# Side-chain edits to an antibody Fv against Vibrio TrbG

Leucines, which favor burial, lie close to arginines, lysines and acidic residues, which are costly to strip of water, at this site on the Vibrio conjugative transfer protein TrbG. An antibody Fv had to accommodate both kinds of chemistry on one surface. All structures and effects described here were computational predictions, assessed at the interface, and none was measured.

Target sequence: MNSLYERQETEKEAKQISDGLSIDDLNFEYEVEGNTHFTPVRVYNNSKKTILEMPRSVETNKLPSLLVINAGQRELINYRFRNGKFIVDGLPDHIALLLGTEDHQQTVLIKRKEGE

Starting Fv: VH: EVQLQQSGPELVQPGASVKISCKTSGYALYGLADHWVKQSHGKSLEWIGGIIGFDDVKSYKQSFKDKATLTVDKSSSTAYMELNSLTSEDSAVYYCATLNTEYWGQGTLVTVSA VL: DILLTQSPAILSVSPGERVSFSCRASQSIDESLHWFQQRINGSPRLLIEYASTLLSGIPSRFSGSGSGTDFTLTINSVESEDIADYYCQQDNPNHITFGSGTKLEIK

Backbone model:
């Protein structure tokens, strides 16, 4: 499907909300694994920061916790949440979103594609 | 609104331990993840560490690795910081804050008496 | 560790004056520099994130600029309620550091 038009709309939206951030040269090469009410609608970076656009359902539900996996190690990373988007400094290879209890944990995994 | 409520002031003896609580309430859930900050005499802010209690991921400033222990009680949305082996240098106000540092607790004064 | 150096330690100005606060990082942190206000007996209050983005509810007289290593917080026309300490903060992925702060006084 879809597409070039959908990418163009996403790029316009990223531009409109990225005050104070560079939005040139957006990269959308991510794989998202997980089917939850908090699965990101779009994931992209501007070569410095990673943006996770969240679905509207997070407005009426709990916001997931975000952690980064670098070289197989889980790391706490500071991030901002504004206007329905997570803003993460850097370009981590793997991001995990976690919600729930130990017995009923939901997970979304976000992986930067190994392009070539 | 998001609110972080910390436990009250502590007056303790050298060598003792203290455990400070930070309870998060309100809309949107930062209660599973917090940063902890020390403010020493003279107004400097110093990061102690942070925790994501959902997956028990912690990070500490090197100088606090043997001083502070961060935990979270997920059922009550309460974060804790325990400070051990207290000395006068540990007398300070201690804050909890959300990971985006937008919301801060009111601070907990710890005084270590000689 | 990234060191944040704030200067000067104290700024004394008259009401209505323009004032600027300086923060210098020991290495490039791109735009990942945030500014806080702390009034006496108060908790830190986030004013600006990512060098220049003003948080909701912060008066428009506050602004921020810079990238890399040199950053500036500016109050266009100082009001008496702006008397406070001001801190910069960076959040390198694994480490948060704060500057030593600049105290704003009214002459």
């Amino acid at each position: 499907m879809n597409s070039l038009y959908e990418r163009q709309e996403t790029e316009k939206e990223a531009k409109q909300i990225s005050d104070g951030l560079s939005i040139d040269d957006l990269n959308f090469e991510y794989e998202v694994e997980g089917n939850t009410h908090f699965t990101p609608v779009r994931v992209y970076n501007n070569s410095k920061k990673t943006i996770l656009e969240m679905p509207r359902s997070v407005e009426t539900n709990k916001l997931p916790s975000l952690l980064v996996i670098n070289a197989g190690q889980r790391e706490l990373i500071n991030y901002r949440f504004r206007n329905g988007k997570f803003i993460v400094d850097g370009l981590p290879d793997h991001i995990a979103l976690l919600l729930g209890t130990e017995d009923h944990q939901q997970t979304v995994l976000i992986k930067r594609k190994e392009g070539e | 609104e998001v609110q972080l409520q910390q436990s009250g002031p502590e007056l303790v003896q050298p060598g003792a331990s203290v455990k400070i609580s930070c309870k998060t309430s309100g809309y949107a859930l930062y209660g599973l993840a917090d940063h902890w900050v020390k403010q020493s005499h003279g107004k400097s802010l110093e990061w102690i560490g942070g925790i994501i209690g959902f997956d028990d991921v912690k990070s500490y400033k090197q100088s606090f690795k043997d001083k502070a222990t961060l935990t979270v009680d997920k059922s009550s949305s309460t974060a804790y910081m325990e400070l051990n082996s207290l000395t006068s240098e540990d007398s300070a106000v201690y804050y909890c804050a959300t990971l985006n540092t937008e919301y801060w607790g009111q601070g907990t004064l710890v005084t270590v008496s000689a | 560790d990234i060191l944040l150096t704030q200067s000067p330690a104290i700024l004394s100005v008259s009401p209505g004056e323009r004032v600027s606060f300086s923060c210098r990082a020991s290495q490039s942190i791109d735009e990942s520099l945030h500014w806080f206000q702390q009034r006496i007996n108060g908790s830190p209050r986030l004013l600006i994130e990512y060098a220049s983005t003003l948080l909701s509810g912060i008066p428009s007289r506050f602004s921020g600029s810079g990238s890399g290593t040199d950053f500036t917080l500016t109050i266009n026309s100082v009001e008496s309620e702006d008397i406070a300490d001001y801190y910069c903060q960076q959040d390198n992925p694994n480490h948060i550091t704060f500057g030593s702060g600049t105290k704003l006084e009214i002459k």

Numbering is sequential along each chain. Binder residues carry the prefix VH or VL, and unprefixed residues belong to the target. Each step was made on the parent, the best design up to that point. In the starting model, CDR-H2 lay over Leu67, Leu76 and Leu98, while CDR-H3 and VL gathered around Arg80 and Arg82.

## Step 1: VH aspartate 55 to tyrosine

For the binder carrying VH aspartate 55 to tyrosine, predicted association was strongly favored over the starting design. The aspartate, in CDR-H2, had rested against Leu67 and Leu98 and formed a salt bridge with Arg74. Tyrosine gave up that bridge, lay against Ser65 and Leu98, and hydrogen-bonded to the backbone of Leu99 and Gly100. A ring with a polar tip probably suited this leucine-rich patch better than a charge did. This design became the parent.

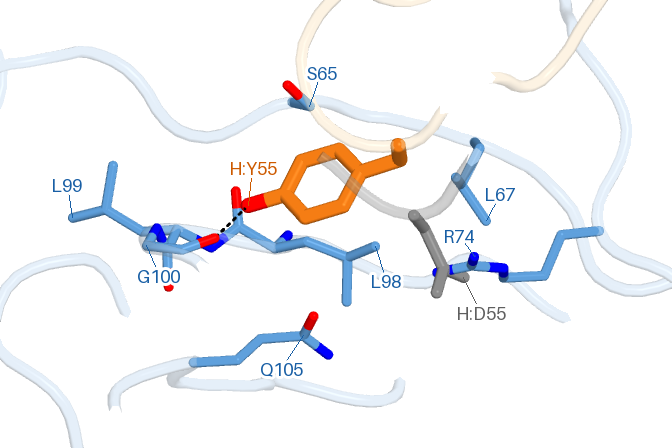
VH aspartate 55 to tyrosine near Ser65, Arg74, Leu98, Leu99 and Gly100, with the old side chain gray, the new one orange and target residues blue. These views use one predicted model apiece and draw its polar contacts as dashes; some don't hold up in repeat predictions, and the text doesn't count them.

## Step 2: VL serine 32 and VL histidine 34 to tryptophan

Changing both VL serine 32 and VL histidine 34 to tryptophan was expected to weaken the complex greatly. These CDR-L1 residues had hydrogen-bonded to Asp89 and Arg80, respectively. The variant could not be placed reliably on the target. Two bulky rings may have crowded this polar region, although neither was tested alone. The parent was kept.

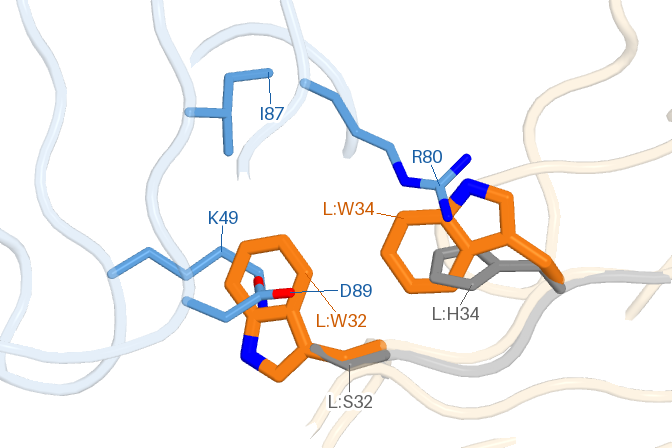
VL serine 32 and VL histidine 34 to tryptophan, overlaid on the parent's pose near Lys49, Arg80, Ile87 and Asp89.

## Step 3: VL aspartate 30 to glutamate

With VL aspartate 30 changed to glutamate, the binder's hold was predicted to loosen. This CDR-L1 position still touched Lys48 but lost its salt bridge to it, and new contacts from VH Tyr27 to Asn61 and Lys62 did not compensate. Because the charge was unchanged, the extra methylene probably misplaced the carboxylate. The aspartate stayed.

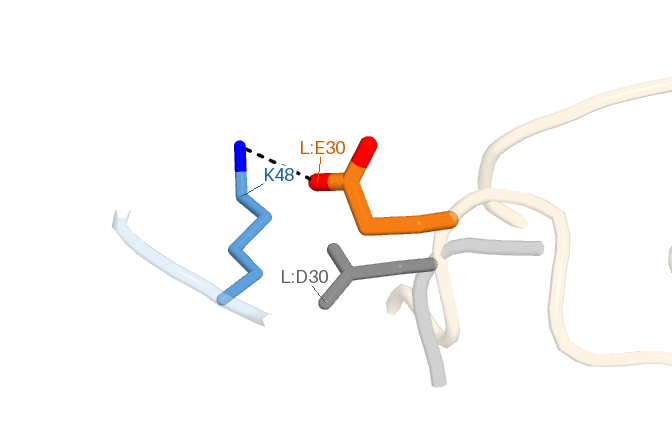
VL aspartate 30 to glutamate beside Lys48.

## Step 4: VL aspartate 91 to glycine

What VL aspartate 91 to glycine did was sharply reduce predicted binding. In CDR-L3, the aspartate had contacted Asn78 and paired with Arg80, despite sitting near the like charge of Asp89. No dependable binding arrangement emerged for the variant. Glycine both removes the side chain and frees the backbone, and either could have unsettled the loop. The edit was dropped.

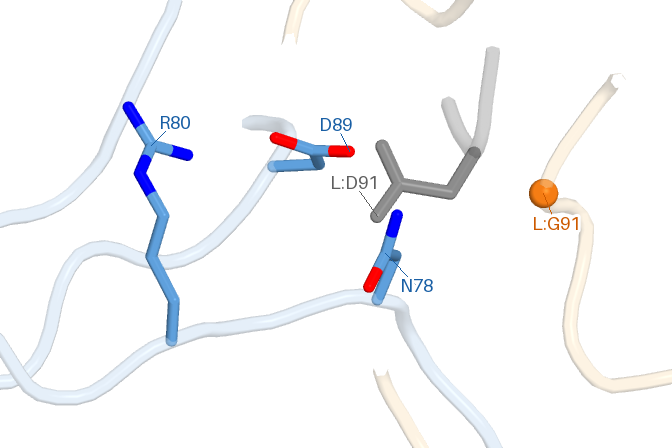
VL aspartate 91 to glycine near Asn78, Arg80 and Asp89.

## Step 5: VL proline 93 to arginine

For the binder carrying VL proline 93 to arginine, modelled association was strongly disfavored relative to the parent. Arginine still hydrogen-bonded to Asn78 through its backbone, but the bond joining the two main chains disappeared. Proline's rigidity may have held CDR-L3 in the shape needed for that pairing. The proline was retained.

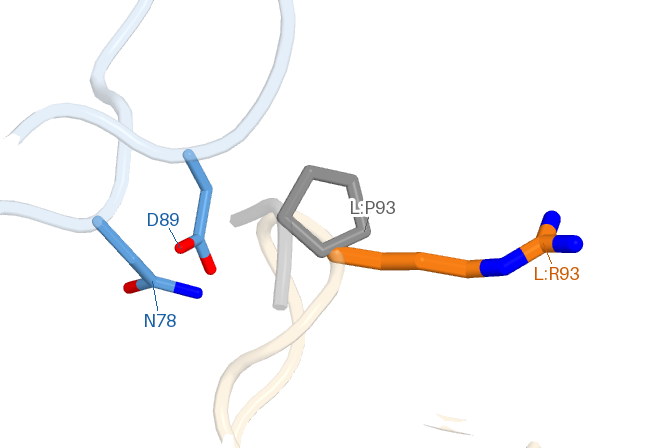
VL proline 93 to arginine near Asn78 and Asp89.

## Step 6: VH isoleucine 52 to asparagine and VH leucine 99 to threonine

Together, VH isoleucine 52 to asparagine and VH leucine 99 to threonine were expected to strengthen the complex. In CDR-H2, asparagine traded nonpolar contact with Leu67 and Leu76 for a hydrogen bond to Ser65, while VH Tyr55 gained contact with Leu67. In CDR-H3, threonine remained against Tyr79, and neighboring VH Asn100 gained a hydrogen bond to the Phe81 backbone. The smaller polar residues may have let both loops settle, but their contributions were not separated. Both entered the parent.

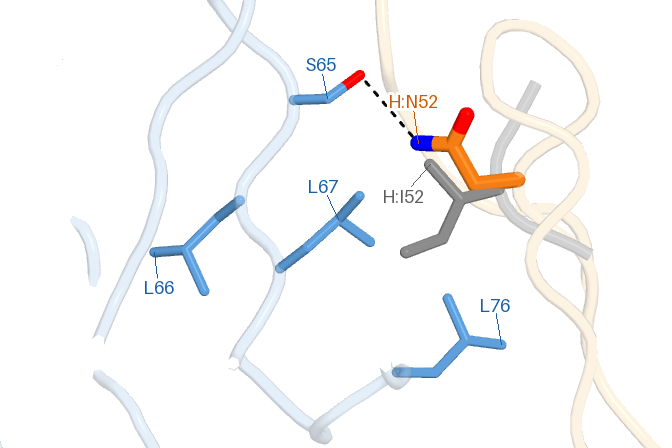
VH isoleucine 52 to asparagine near Ser65, Leu66, Leu67 and Leu76.

## Step 7: VL aspartate 91 to serine

With VL aspartate 91 changed to serine, the predicted hold stayed about the same. Serine lost the Arg80 salt bridge but kept contact with Asn78 and replaced the likely repulsion from Asp89 with a hydrogen bond. Elsewhere, CDR-H3 lost hydrogen bonds while VH Tyr30 and VL Tyr50 gained them. Set beside the glycine result, this suggested that a small polar side chain mattered more than its charge. The parent was unchanged.

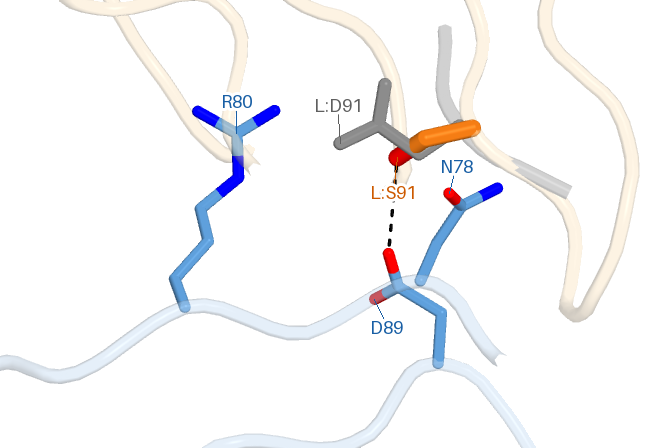
VL aspartate 91 to serine near Asn78, Arg80 and Asp89.

## Step 8: VH glutamate 102 to glutamine and VL histidine 34 to aspartate

The effect of VH glutamate 102 to glutamine with VL histidine 34 to aspartate was a large drop in computed binding. Glutamine lost the salt bridge from CDR-H3 to Arg82 and found no lasting partner. Aspartate formed a salt bridge with Arg80 in place of histidine's hydrogen bond and packing, but VH Asn100 and VH Thr101 lost their hydrogen bonds to that arginine. The new charge pair apparently could not replace the surrounding network. Neither edit was isolated or kept.

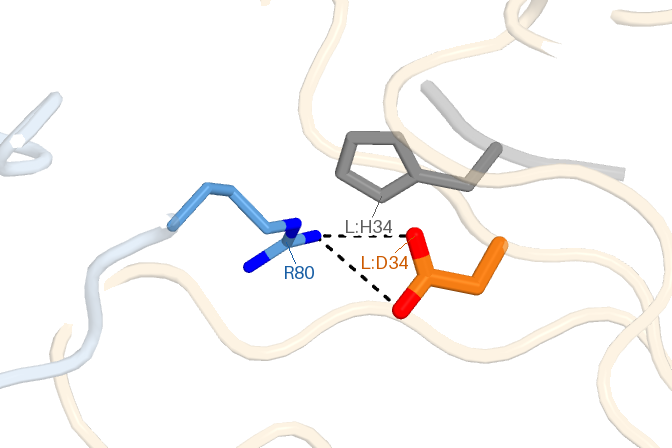
VL histidine 34 to aspartate beside Arg80.

## Step 9: VH tyrosine 55 to methionine and VL proline 93 to isoleucine

For the binder carrying VH tyrosine 55 to methionine and VL proline 93 to isoleucine, predicted association was far less favorable than for the parent. Methionine touched Leu67, Arg74 and Leu98 without bonding to the Leu99 and Gly100 backbone. Isoleucine stayed against Ile77 but lost the Asp89 contact and the main-chain bond to Asn78. Nonpolar contact alone seemed insufficient, though the loss could not be assigned to either edit. Both were discarded.

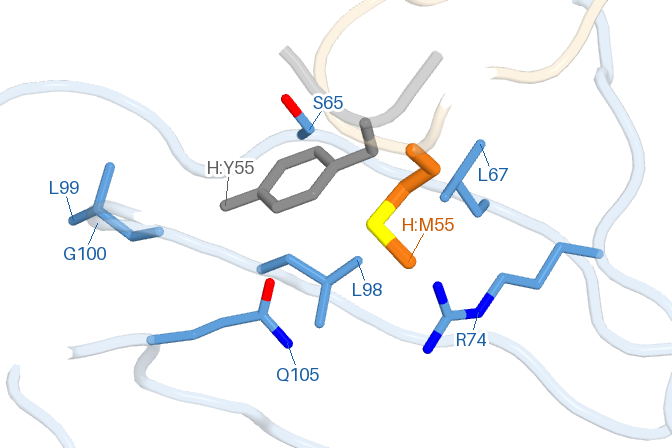
VH tyrosine 55 to methionine near Leu67, Arg74, Leu98, Leu99 and Gly100.

## Step 10: VH tyrosine 27 to valine

VH tyrosine 27 to valine was expected to leave the strength of the complex essentially unchanged. The CDR-H1 tyrosine had only grazed Asn61, and valine made no persistent target contact, so there was probably little to lose. VH Leu32 gained contact with Leu63 without evident benefit. The parent kept its tyrosine.

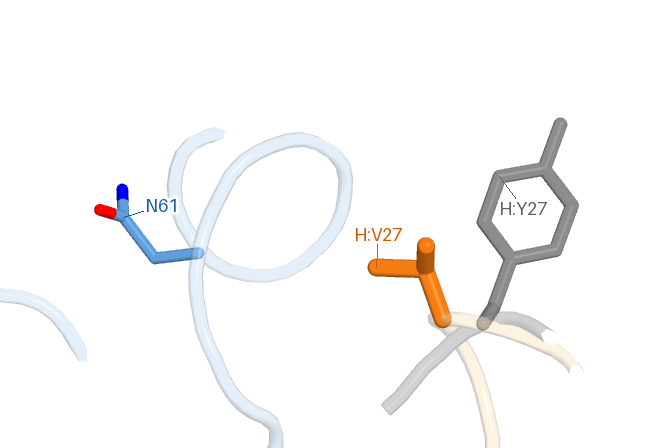
VH tyrosine 27 to valine near Asn61.

## Step 11: VL glutamate 49 to glutamine

With VL glutamate 49 changed to glutamine, the hold was predicted to loosen severely. Although a framework residue, the glutamate had formed salt bridges with both Arg80 and Arg82. The variant's placement on the target was uncertain. Since glutamine is nearly the same size, the missing negative charge was the likely cause. The glutamate was retained.

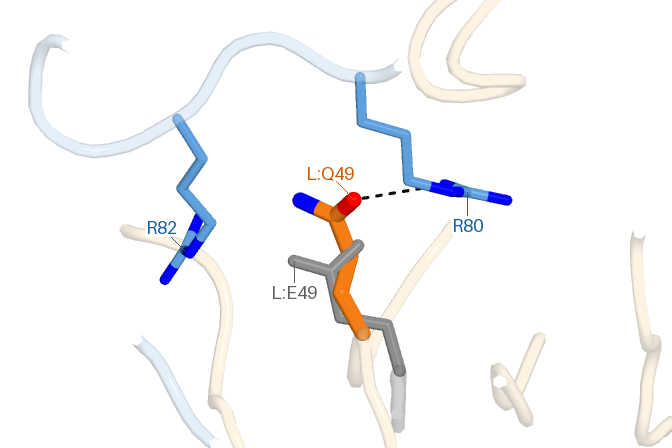
VL glutamate 49 to glutamine near Arg80 and Arg82.

## Step 12: VH tyrosine 55 to aspartate

Returning VH tyrosine 55 to aspartate greatly reduced modelled binding. The Arg74 salt bridge came back, but contact with Ser65 and Leu98 and the bonds to the Leu99 and Gly100 backbone were lost. VH Asn52 also lost its bond to Ser65. As in step 1, the salt bridge appeared to be worth less than the tyrosine's interactions. The parent stood.

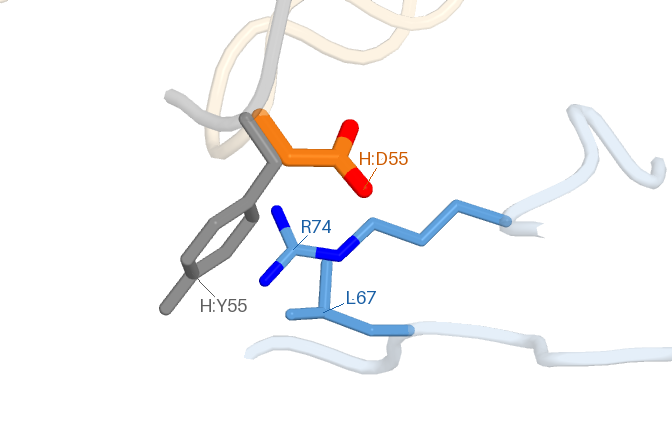
VH tyrosine 55 to aspartate near Leu67 and Arg74, with the parent overlaid on the variant's pose.

## Step 13: VH tyrosine 55 to phenylalanine and VL aspartate 30 to tryptophan

For the binder carrying VH tyrosine 55 to phenylalanine and VL aspartate 30 to tryptophan, computed association was strongly disfavored. Phenylalanine lay against Ser65, Leu66, Leu67 and Leu98 and bonded to Arg74 through its backbone, but had no hydroxyl for Leu99 and Gly100. Tryptophan touched Lys48 without a salt bridge. The result was consistent with a role for the hydroxyl, although the VL edit could also have been responsible. Neither was carried forward.

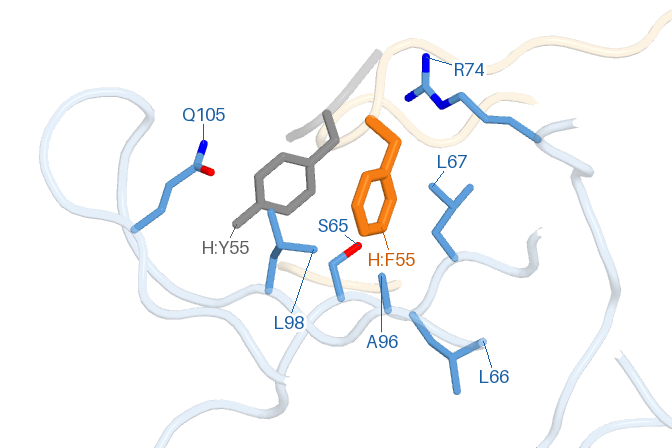
VH tyrosine 55 to phenylalanine near Ser65, Leu66, Leu67, Arg74 and Leu98.

## Step 14: VH tyrosine 27 to isoleucine

VH tyrosine 27 to isoleucine was expected to leave the complex about as stable as before. Like valine, isoleucine gave up the glancing contact with Asn61 and established no other, again suggesting a peripheral position. The edit was not adopted.

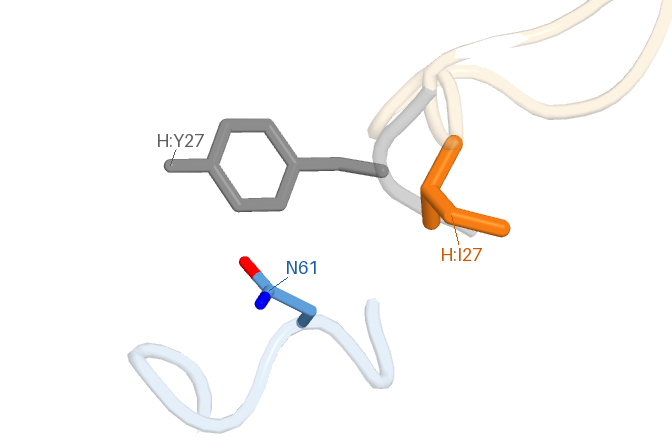
VH tyrosine 27 to isoleucine near Asn61.

## Step 15: VH glutamate 102 to aspartate

With VH glutamate 102 changed to aspartate, the binder's hold was predicted to tighten. The salt bridge from CDR-H3 to Arg82 persisted, and VH Phe54 gained contact with Gly100. A shorter acid may lose less freedom on pairing, but the contacts did not clearly explain the gain. This design became the parent.

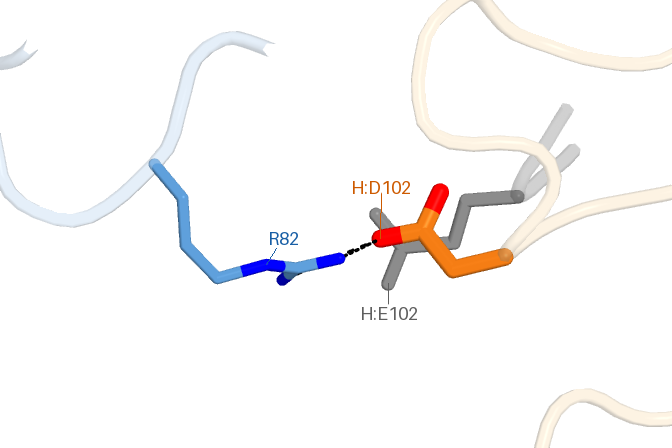
VH glutamate 102 to aspartate beside Arg82.

## Step 16: VH valine 57 to glutamate

What VH valine 57 to glutamate did was cut predicted binding steeply. The CDR-H2 valine had nestled against Leu67, Arg74, Glu75 and Leu76, whereas glutamate merely brushed Leu76. VH Tyr55 also lost its bonds to the Leu99 and Gly100 backbone. A carboxylate was probably ill suited to the leucines and Glu75, even with Arg74 nearby. The valine stayed.

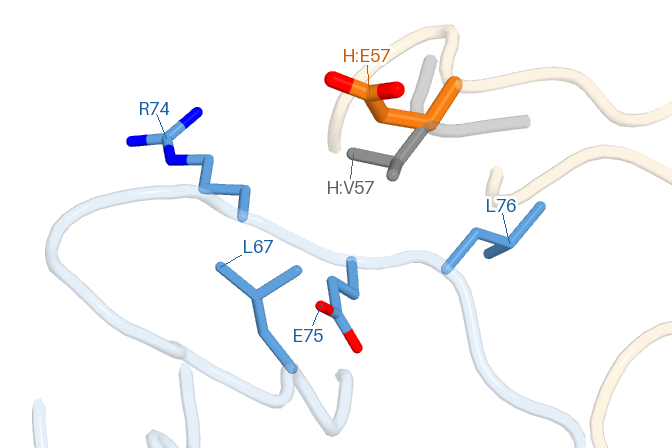
VH valine 57 to glutamate near Leu67, Arg74, Glu75 and Leu76.

## The resulting design

The best design came from step 15 and was predicted to bind far better than the starting Fv. It carried VH isoleucine 52 to asparagine, VH aspartate 55 to tyrosine, VH leucine 99 to threonine and VH glutamate 102 to aspartate, with VL unchanged.

Final Fv: VH: EVQLQQSGPELVQPGASVKISCKTSGYALYGLADHWVKQSHGKSLEWIGGINGFYDVKSYKQSFKDKATLTVDKSSSTAYMELNSLTSEDSAVYYCATTNTDYWGQGTLVTVSA VL: DILLTQSPAILSVSPGERVSFSCRASQSIDESLHWFQQRINGSPRLLIEYASTLLSGIPSRFSGSGSGTDFTLTINSVESEDIADYYCQQDNPNHITFGSGTKLEIK

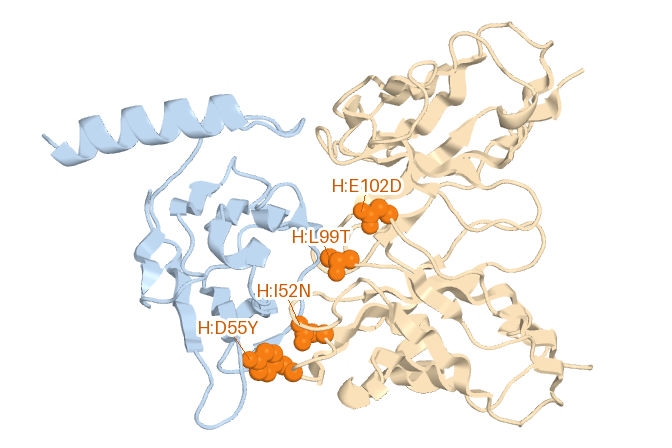
The final complex, with the target pale blue, the binder pale orange and side chains that differ from the start as orange spheres.

## What the predictions favored at this site

Over the leucine-rich patch, the predictions favored nonpolar contact combined with neutral hydrogen bonding. VH Tyr55 supplied both, with compact, hydrophobic VH Val57 alongside. The small polar residues VH Asn52 and VH Thr99 were favored as a pair.

At the basic residues, the predictions favored acids of particular reach: VL Glu49 for Arg80 and Arg82, and aspartate over glutamate at both VH 102, facing Arg82, and VL 30, near Lys48. Around Asn78, they favored VL Pro93 and a small polar residue, aspartate or serine, at VL 91. VH 27 tolerated both replacements tried.

The models argued against acids at VH 55 or VH 57, neutralizing VL 49, glycine at VL 91 and arginine at VL 93, as well as paired tryptophans in place of the hydrogen-bonding VL Ser32 and VL His34. Variants that gained a salt bridge while giving up packing and hydrogen bonds to the target's backbone were predicted to bind much more weakly.